# Shaping a minibinder against a bacterial NYN domain

The target is a bacterial NYN domain-containing protein.

Target sequence: MAREFKNHAYIDANNLYKGINSLGWRLDFKRFRRFLQDRHAVKKAYIFIGFIAANAGLYRDLQNWGYTVIFKPTVPGYKGKVKGNCDGELILQVMADFASDSSDPCEKAVIVTGDGDFACLINYLEPRSRLEILLSPVEAQCSILLKKATPKVTYLEQMKGKLELILPKLSEQK

Starting minibinder: MSSKDYTKENFDKLIKRARKALENGIDEAEAQELIAEFYDYFFEGDIEFTEEADKILRKLKKQ

Here is the predicted structure of the unmutated complex.
Amino acid sequence: MAREFKNHAYIDANNLYKGINSLGWRLDFKRFRRFLQDRHAVKKAYIFIGFIAANAGLYRDLQNWGYTVIFKPTVPGYKGKVKGNCDGELILQVMADFASDSSDPCEKAVIVTGDGDFACLINYLEPRSRLEILLSPVEAQCSILLKKATPKVTYLEQMKGKLELILPKLSEQK
Amino acid sequence: MSSKDYTKENFDKLIKRARKALENGIDEAEAQELIAEFYDYFFEGDIEFTEEADKILRKLKKQ
């Protein structure tokens, strides 16, 4: 049948959000989900974030916008902040989706991050022709390890007009 | 957009602002901006939301 939606996206949520915010704008996750489908044939978009039960509303928004939320184990952060272990669950999900017995196989992966800790994943995917694209938020912040691993990189900073969250204007007389 | 310090202290101030705004009657534009600020603290500040914070966020989304 049609092949147009056979790819998966694997999204390092904190890296993506922090990268876009450093440019002075906020990502519209609903528009980003549509971009992944239209430009990169993404059928399934995994977003990896820390699990916090009290944040069910935030997770529901992401689910409603078309993301599969994968909850990473959280550990106490330095100085008391809670921070999840971010890399293993993403890499494991990619490997599971490429396994010969996968119930929801992925043809090519879209990897969304600028973090060089994922260079090993890119180096695995690229020679196997299983990388659709690396989407990195900010070119200046994108690890040189990633840039060396693949020429197939798009920087989201170039796409503000398509991806920016547009909020209603605040009342001036409040 | 201005730079913001995403500390627990500033999150507590955001919670107080949101609670007061809900009590005084909030319009859609103000609610959406506050919701976006909650997302900023979650992702930028690595702030774990308390049960009270999540309750306020749910009320903001009903506006």

All structures and binding outcomes described here were computed, not measured.

## Binder helices 2 and 3 and the target's C-terminal loop

Round 1 made the swap Lys61Arg in the binder's third helix. The lysine had formed a salt bridge with target Asp61 and a hydrogen bond to the backbone of target Gly57. Computed binding went down, and the starting design was kept. Arginine preserved the salt bridge but only rested against Gly57, while binder Gln32 and Asp46 lost contacts elsewhere. Its broad, flat tip may have fitted less well than lysine's compact amine, despite the same charge.

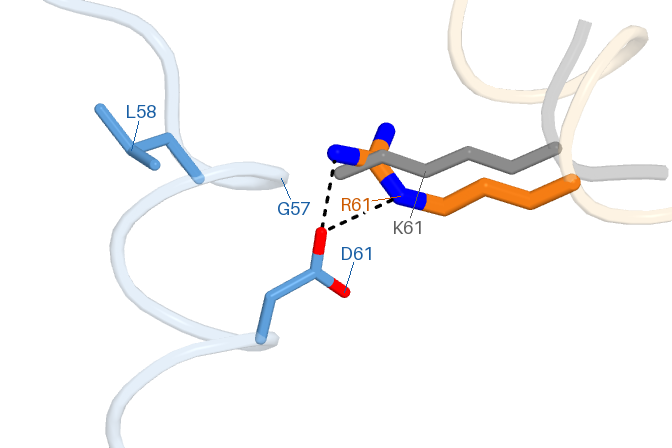
Lys61Arg beside target Gly57, Leu58 and Asp61, with the old side chain gray, the new one orange and target residues blue. Each close-up shows one of several predicted models, with close polar atoms joined by dashes; the description keeps to bonds found in a majority of the models.

Round 2 combined Asp27Glu and Glu33Arg. Binder Asp27, in a loop, had no steady partner, while Glu33, in helix 2, formed a salt bridge with target Arg26. The pair was a better predicted binder and became the best design so far. Glu27 hydrogen-bonded to target Ser171, including its backbone, and Arg33 lay against target Leu167 and Leu170 while bonding to the backbone of Pro168. Both longer side chains thus reached the target's C-terminal loop, which probably outweighed the lost salt bridge, though their separate contributions were unknown.

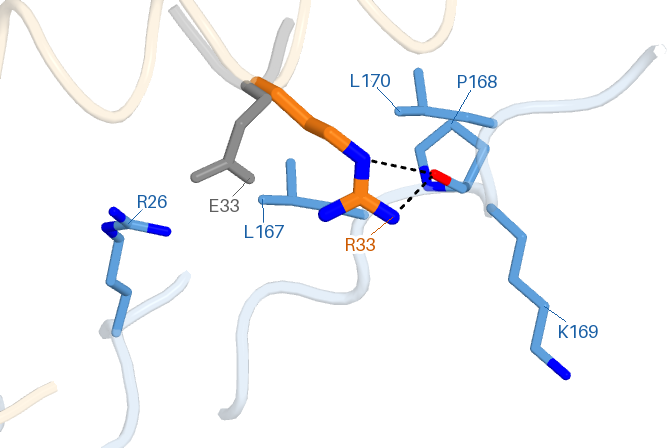
Glu33Arg with target Arg26 and the stretch from Leu167 to Leu170.

Round 3 tried Glu30Asp with Asp40Asn, both in helix 2. Binder Glu30 only grazed target Leu170, whereas Asp40 hydrogen-bonded to target Tyr17 and Asn21 and paired with Arg26. The variant was far inferior by the score and was dropped. No reliable bound arrangement emerged. Asparagine resembles aspartate in size but has no charge to offer Arg26, a plausible cause that could not be separated from the other swap.

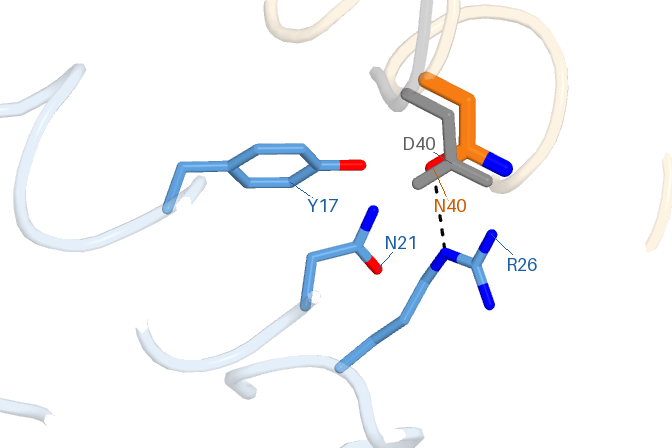
Asp40Asn with target Tyr17, Asn21 and Arg26.

In round 4, Ala29Val enlarged a helix 2 residue that sat against target Pro168 and Leu170. Computed binding fell sharply, so alanine stayed. Valine touched the same partners, but binder Glu27 lost its hydrogen bonds to target Ser171. The extra bulk may have nudged the target loop out of reach.

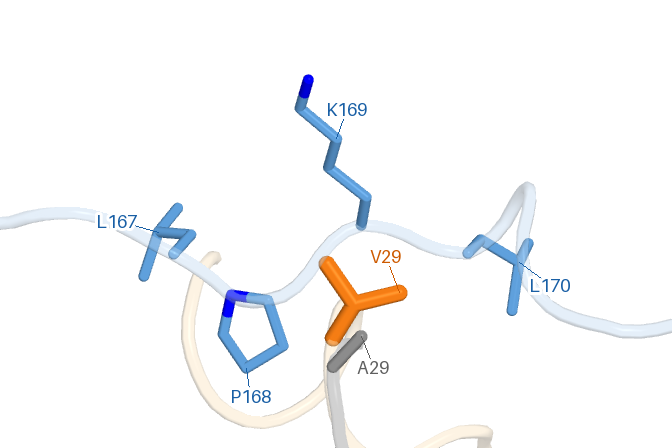
Ala29Val beside target Leu167, Pro168, Lys169 and Leu170.

## The middle of helix 2 and its flanks

Round 5 made the single swap Asp40Glu, lengthening the binder side chain that engaged target Tyr17, Asn21 and Arg26. It was predicted to be strongly deleterious and was discarded. The model could not place the binder with confidence. Because the charge was unchanged, the site appeared to depend on where the carboxylate sat, and one added methylene was presumably too much.

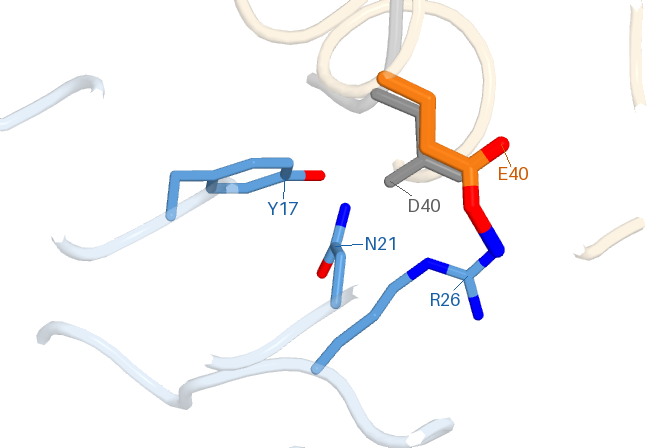
Asp40Glu with target Tyr17, Asn21 and Arg26.

Round 6 paired Gln32Val with Glu44Asn. Binder Gln32 had touched target Pro168, and Glu44 had lain along target Tyr17 and Lys18 while hydrogen-bonding to Asn21. This was a much poorer predicted binder than the best design so far. With no trustworthy complex to inspect, the cause remained open. Both replacements were shorter and less favorable to a helix, so either could have contributed.

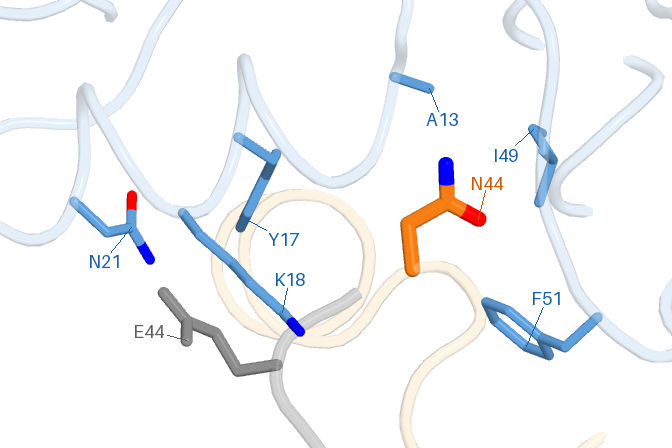
Glu44Asn, overlaid on the earlier design's pose, with target Tyr17, Lys18 and Asn21.

Round 7 introduced Gln32Asn and Arg33Glu. Binder Gln32 rested on target Pro168, and Arg33 engaged Leu167, Pro168 and Leu170. The combination was expected to hurt considerably and was set aside. Asn32 merely brushed target Leu167, Glu33 returned to target Arg26, and binder Glu27 lost its bond to the Ser171 backbone. Restoring the original salt bridge apparently did not compensate for loosening the hold on the C-terminal loop.

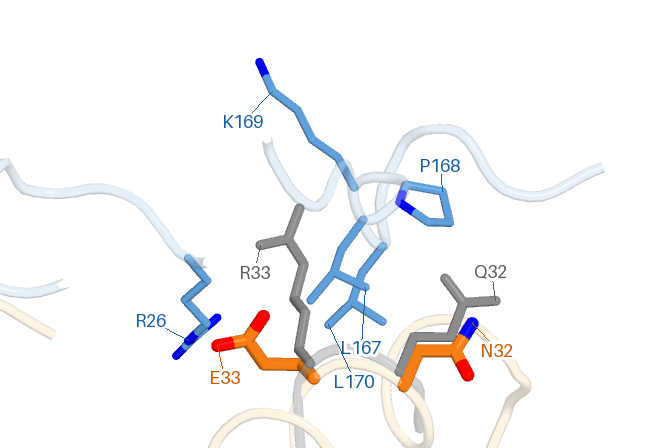
Arg33Glu and Gln32Asn with target Arg26 and Leu167 through Leu170.

Round 8 joined Glu27Leu to Asp40Asn. Binder Glu27 had hydrogen-bonded to target Ser171, and Asp40 had engaged target Tyr17, Asn21 and Arg26. Computed binding dropped steeply, and neither swap was kept. The complex was too uncertain to interpret. Leucine's side chain cannot form hydrogen bonds, but the loss of charge at position 40 was an equally plausible explanation.

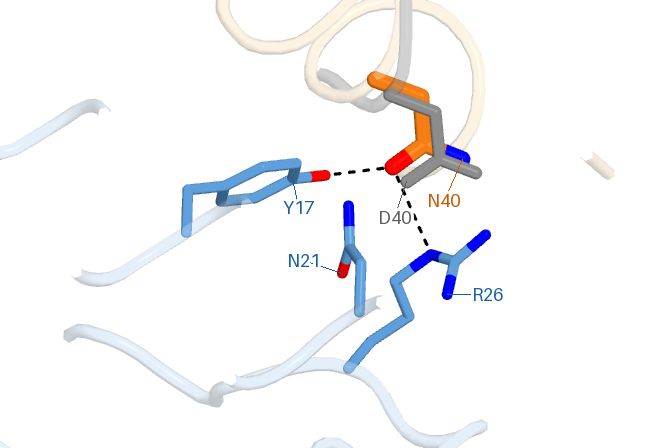
Asp40Asn beside target Tyr17, Asn21 and Arg26.

## Around target Asn55 and Leu58

Round 9 changed two binder phenylalanines through Phe42Arg and Phe49Trp. Phe42, in helix 2, nestled among target Ile49, Phe51, Asn55, Leu58 and Tyr59. Phe49, in the following loop, touched Asn55 and Leu58 and bonded to Asn55 through its own backbone. The variant scored as far inferior and was rejected. Arg42 shifted toward target Ile49, Ile52 and the Gly50 backbone, while Trp49 retained only packing against Asn55. A charge probably suited this largely hydrophobic patch poorly, although tryptophan's bulk could also have interfered.

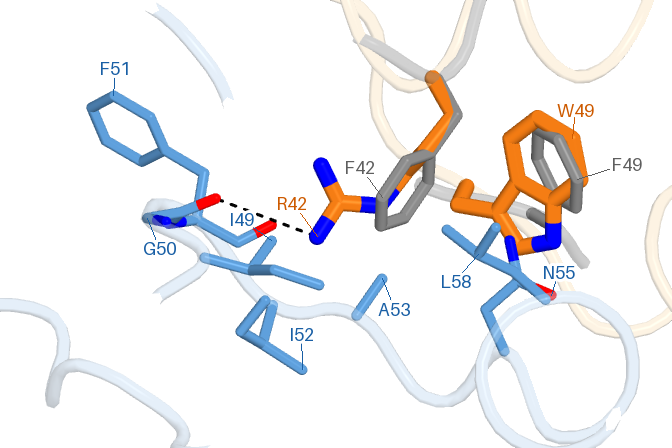
Phe42Arg and Phe49Trp with target Ile49 through Ala53, Asn55 and Leu58.

Round 10 tested Phe49Ile alone, replacing the binder ring that lay on target Asn55 and Leu58. The swap was predicted to be about neutral, and phenylalanine was retained. Isoleucine touched target Phe51 instead, while binder Phe43 picked up Leu58. One set of hydrophobic contacts seemed to substitute for another, suggesting that an aromatic ring was dispensable here.

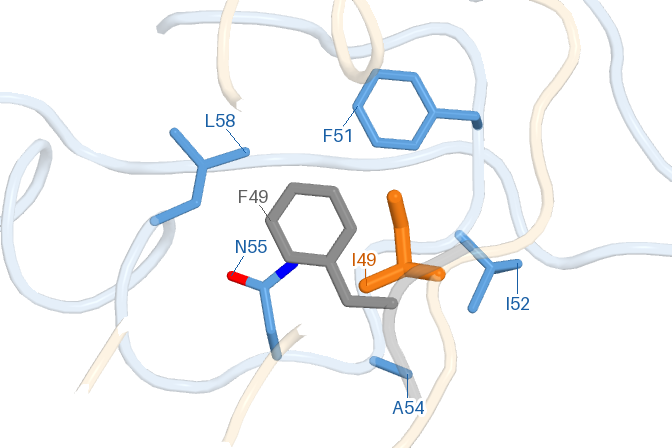
Phe49Ile with target Phe51, Ile52, Ala54, Asn55 and Leu58.

Round 11 brought Phe42Leu and Glu44Leu together. Binder Phe42 occupied the patch around target Phe51, Leu58 and Tyr59, while Glu44 contacted target Tyr17, Lys18 and Asn21. Computed binding went up, making this the best design so far. Leu42 touched Phe51 and Leu58, and Leu44 covered all of the glutamate's former partners, although binder Asp40 lost its bond to Asn21 and its backbone bond to Tyr17. Leucine favors helices and can pack against both a tyrosine ring and the hydrocarbon stem of lysine. That may explain the gain, but neither swap was tested alone.

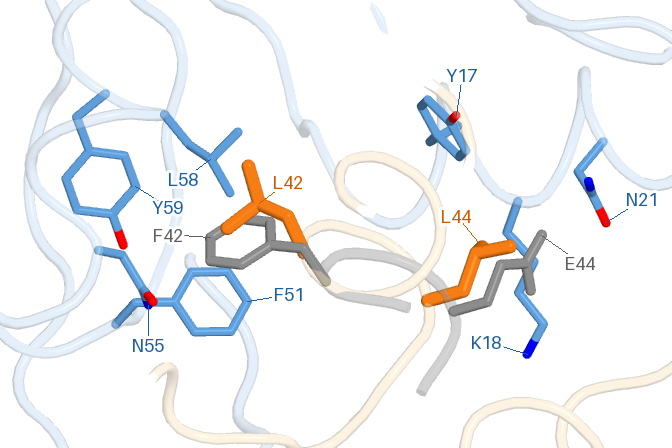
Phe42Leu and Glu44Leu with target Tyr17, Lys18, Asn21, Phe51, Asn55, Leu58 and Tyr59.

Round 12 made the swap Asp54Ile in binder helix 3, where the aspartate had hydrogen-bonded to the backbone of target Gly57. The result was superior by the score and took over as the best design so far. Ile54 packed against target Leu58. Elsewhere, binder Tyr6 gained a hydrogen bond to target Asn21 and the Leu42 backbone gained one to target Tyr59, while binder Tyr39 left Leu58 and Lys61 left Gly57. Covering Leu58 with a nonpolar side chain was probably worth more than the polar contact it replaced.

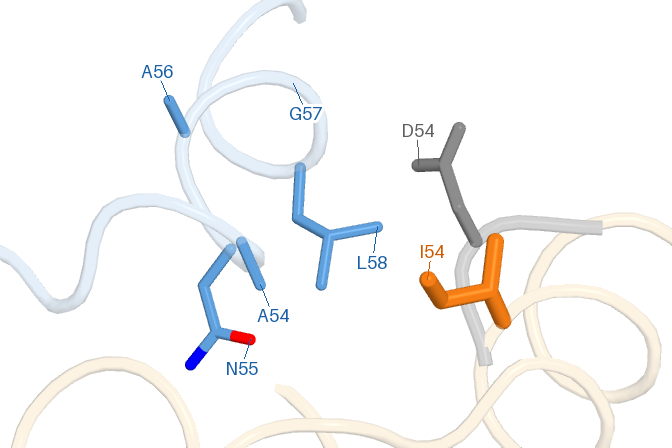
Asp54Ile beside target Ala54 through Leu58.

## The binder's loops and helix 2

Round 13 tried Ala29Glu at the binder's contact with target Pro168 and Leu170. It was predicted to be deleterious, so alanine remained. Glutamate kept Pro168 but lost Leu170, and binder Glu27 no longer bonded to the backbone of target Ser171. As with valine, a larger residue disturbed its neighbor's contact, suggesting that a small side chain let the loop approach closely.

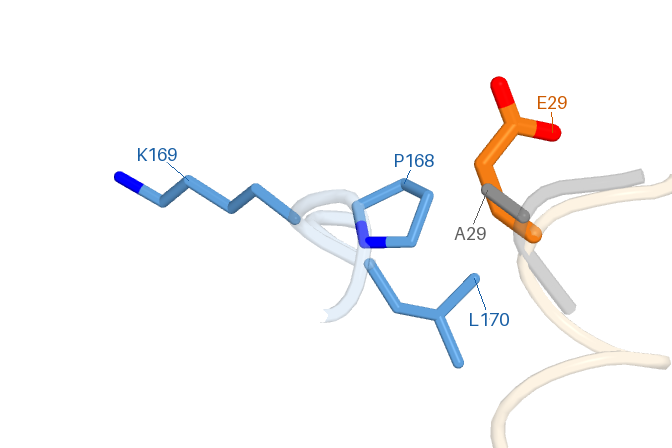
Ala29Glu with target Pro168, Lys169 and Leu170.

Round 14 combined Ile47Pro and Phe49Ile in the loop after helix 2. Both original binder residues made backbone hydrogen bonds to target Asn55, and Phe49 also packed on Asn55 and Leu58. The pair was a poorer predicted binder and was not adopted. Both bonds disappeared, Pro47 only skimmed target Ile52, and Ile49 rested on Asn55. Binder Leu42 also lost target Tyr59. Since Phe49Ile had been neutral earlier, reshaping of the loop by proline was the likelier cause, although that earlier test used a different background.

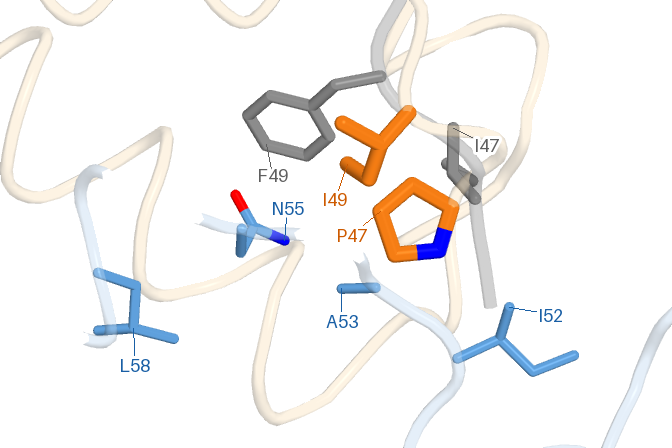
Phe49Ile and Ile47Pro with target Ile52, Ala53, Asn55 and Leu58.

Round 15 applied Arg33Glu and Ile54Leu. Binder Arg33 held target Leu167, Pro168 and Leu170, while Ile54 covered target Leu58. Computed binding declined greatly, and both swaps were abandoned. Glu33 paired with target Arg26 and touched Leu167 but gave up the rest of the loop. Leu54 found no steady partner, and contacts with target Asn55 and Tyr59 were lost nearby. Either swap could have been responsible, though the contacts hinted that shape mattered as well as hydrophobicity at position 54.

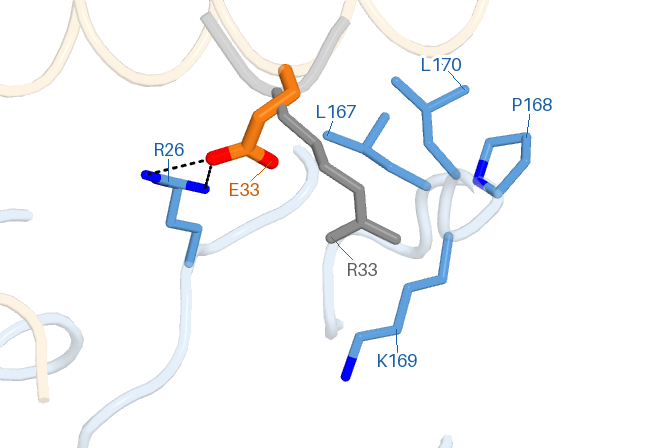
Arg33Glu with target Arg26, Leu167, Pro168, Lys169 and Leu170.

Round 16 coupled Gln32Lys with Asp40Asn. Binder Gln32 by then only brushed target Leu167 and Pro168, while Asp40 still bonded to target Tyr17 and paired with Arg26. The swaps were expected to hurt severely and were not kept. Once again, no dependable binding pose was found. Asn40 had now given this result with three different companion swaps, making it the common suspect.

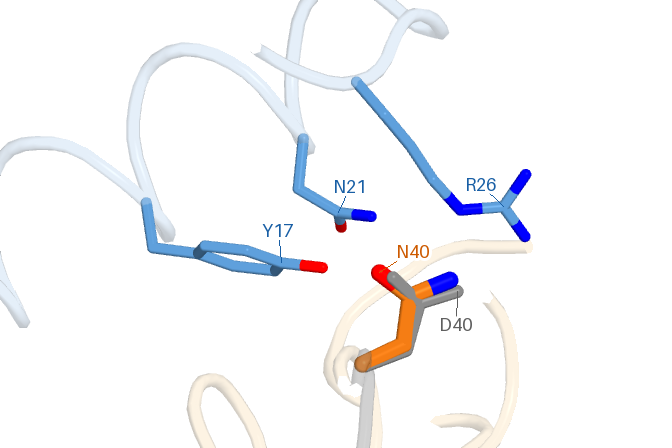
Asp40Asn, superimposed on the earlier design's pose, with target Tyr17, Asn21 and Arg26.

Round 17 trimmed two binder side chains with Glu30Ala and Ile47Val. Glu30 had packed on target Leu170, and the Ile47 backbone had bonded to target Asn55. The variant was inferior by the score, leaving the best design so far unchanged. Ala30 scarcely reached Leu170, Val47 lost the bond and only grazed target Ile52, and binder Leu42 and Phe43 lost contacts with target Tyr59. Isoleucine may have helped position the loop, since proline had also lost that bond, but reduced packing at position 30 could have contributed.

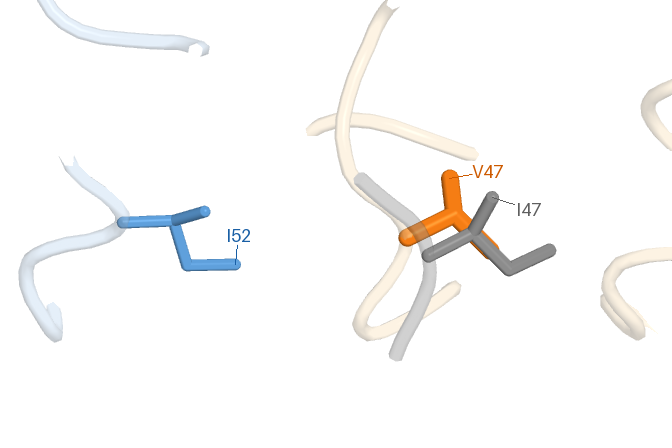
Ile47Val beside target Ile52.

Round 18 made the swaps Tyr39Ile and Leu42Tyr. Binder Tyr39 hydrogen-bonded to target Asp61 and leaned on Trp65, while Leu42 contacted target Asn55, Leu58 and Tyr59. Computed binding went down substantially, and the pair was discarded. Ile39 touched target Tyr17 instead of its predecessor's partners. Tyr42 made extensive contacts, including hydrogen bonds to target Tyr59 and the Gly50 backbone, but binder Tyr6 and Ile47 lost theirs. The new contacts apparently could not offset those losses, whether they arose from removing one tyrosine or accommodating the other.

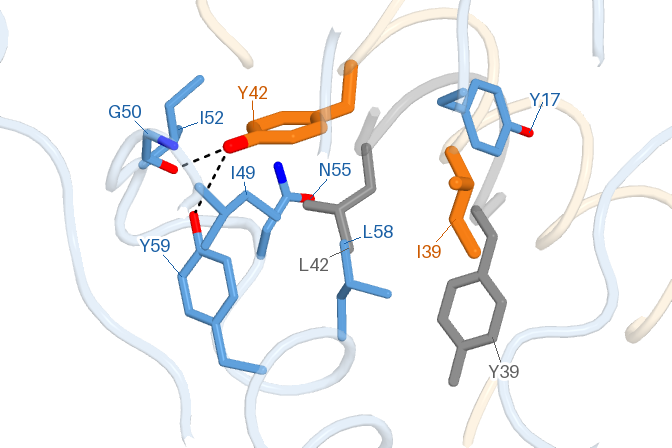
Leu42Tyr and Tyr39Ile with target Tyr17, Ile49, Gly50, Ile52, Asn55, Leu58 and Tyr59.

Round 19 combined Asp46Arg and Glu48Met in the loop after helix 2. Binder Asp46 had only fleeting contact with target Ile52, and Glu48 packed on Ile52 and Ala54. The result was a far poorer predicted binder and was rejected. Arg46 bonded to the backbones of target Gly50, Val82 and Gly84, and Met48 kept Ile52. However, binder Leu42 lost target Tyr59 and Tyr6 lost target Asn21. The new bonds may have pulled the binder out of position, but the contacts did not clearly explain so large a decline.

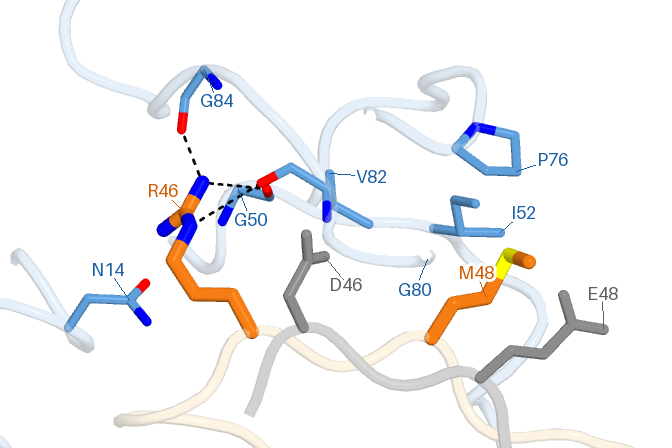
Asp46Arg and Glu48Met with target Asn14, Gly50, Ile52, Val82 and Gly84.

## The assembled interface

The best design overall came from round 12 and carried Asp27Glu, Glu33Arg, Phe42Leu, Glu44Leu and Asp54Ile. It was a far better predicted binder than the start, with a confidently modelled interface.

Final minibinder: MSSKDYTKENFDKLIKRARKALENGIEEAEAQRLIAEFYDYLFLGDIEFTEEAIKILRKLKKQ

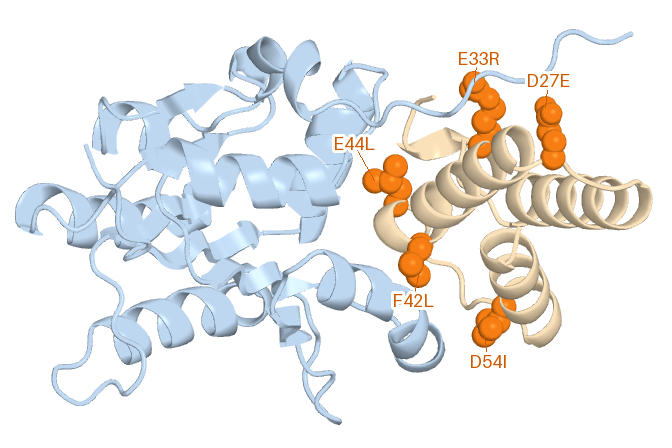
The whole complex, with the target pale blue, the binder pale orange and side chains that differ from the start shown as orange spheres.

The predictions favored a short acidic side chain, binder Asp40, facing target Tyr17 and Arg26. Along the target's C-terminal loop, they favored long side chains at binder positions 27 and 33, glutamate and arginine respectively, with a small alanine at 29.

Nonpolar side chains were preferred around target Leu58 and Tyr59, supplied by binder Leu42 and Ile54, and against target Tyr17 and Lys18, supplied by Leu44 beside the unvaried Phe43. The favored design also retained binder Tyr39 and Lys61 facing target Asp61, and Ile47 holding its backbone toward target Asn55. Position 49 tolerated phenylalanine or isoleucine.

The predictions argued against lengthening Asp40, enlarging Ala29 or replacing Lys61 with arginine. Less directly, through paired swaps, they disfavored neutralizing Asp40, returning position 33 to glutamate, placing arginine or tyrosine at 42, and remodelling the loop from 46 to 48. Additional hydrogen bonds were not enough to improve predicted binding when established contacts were lost along the way.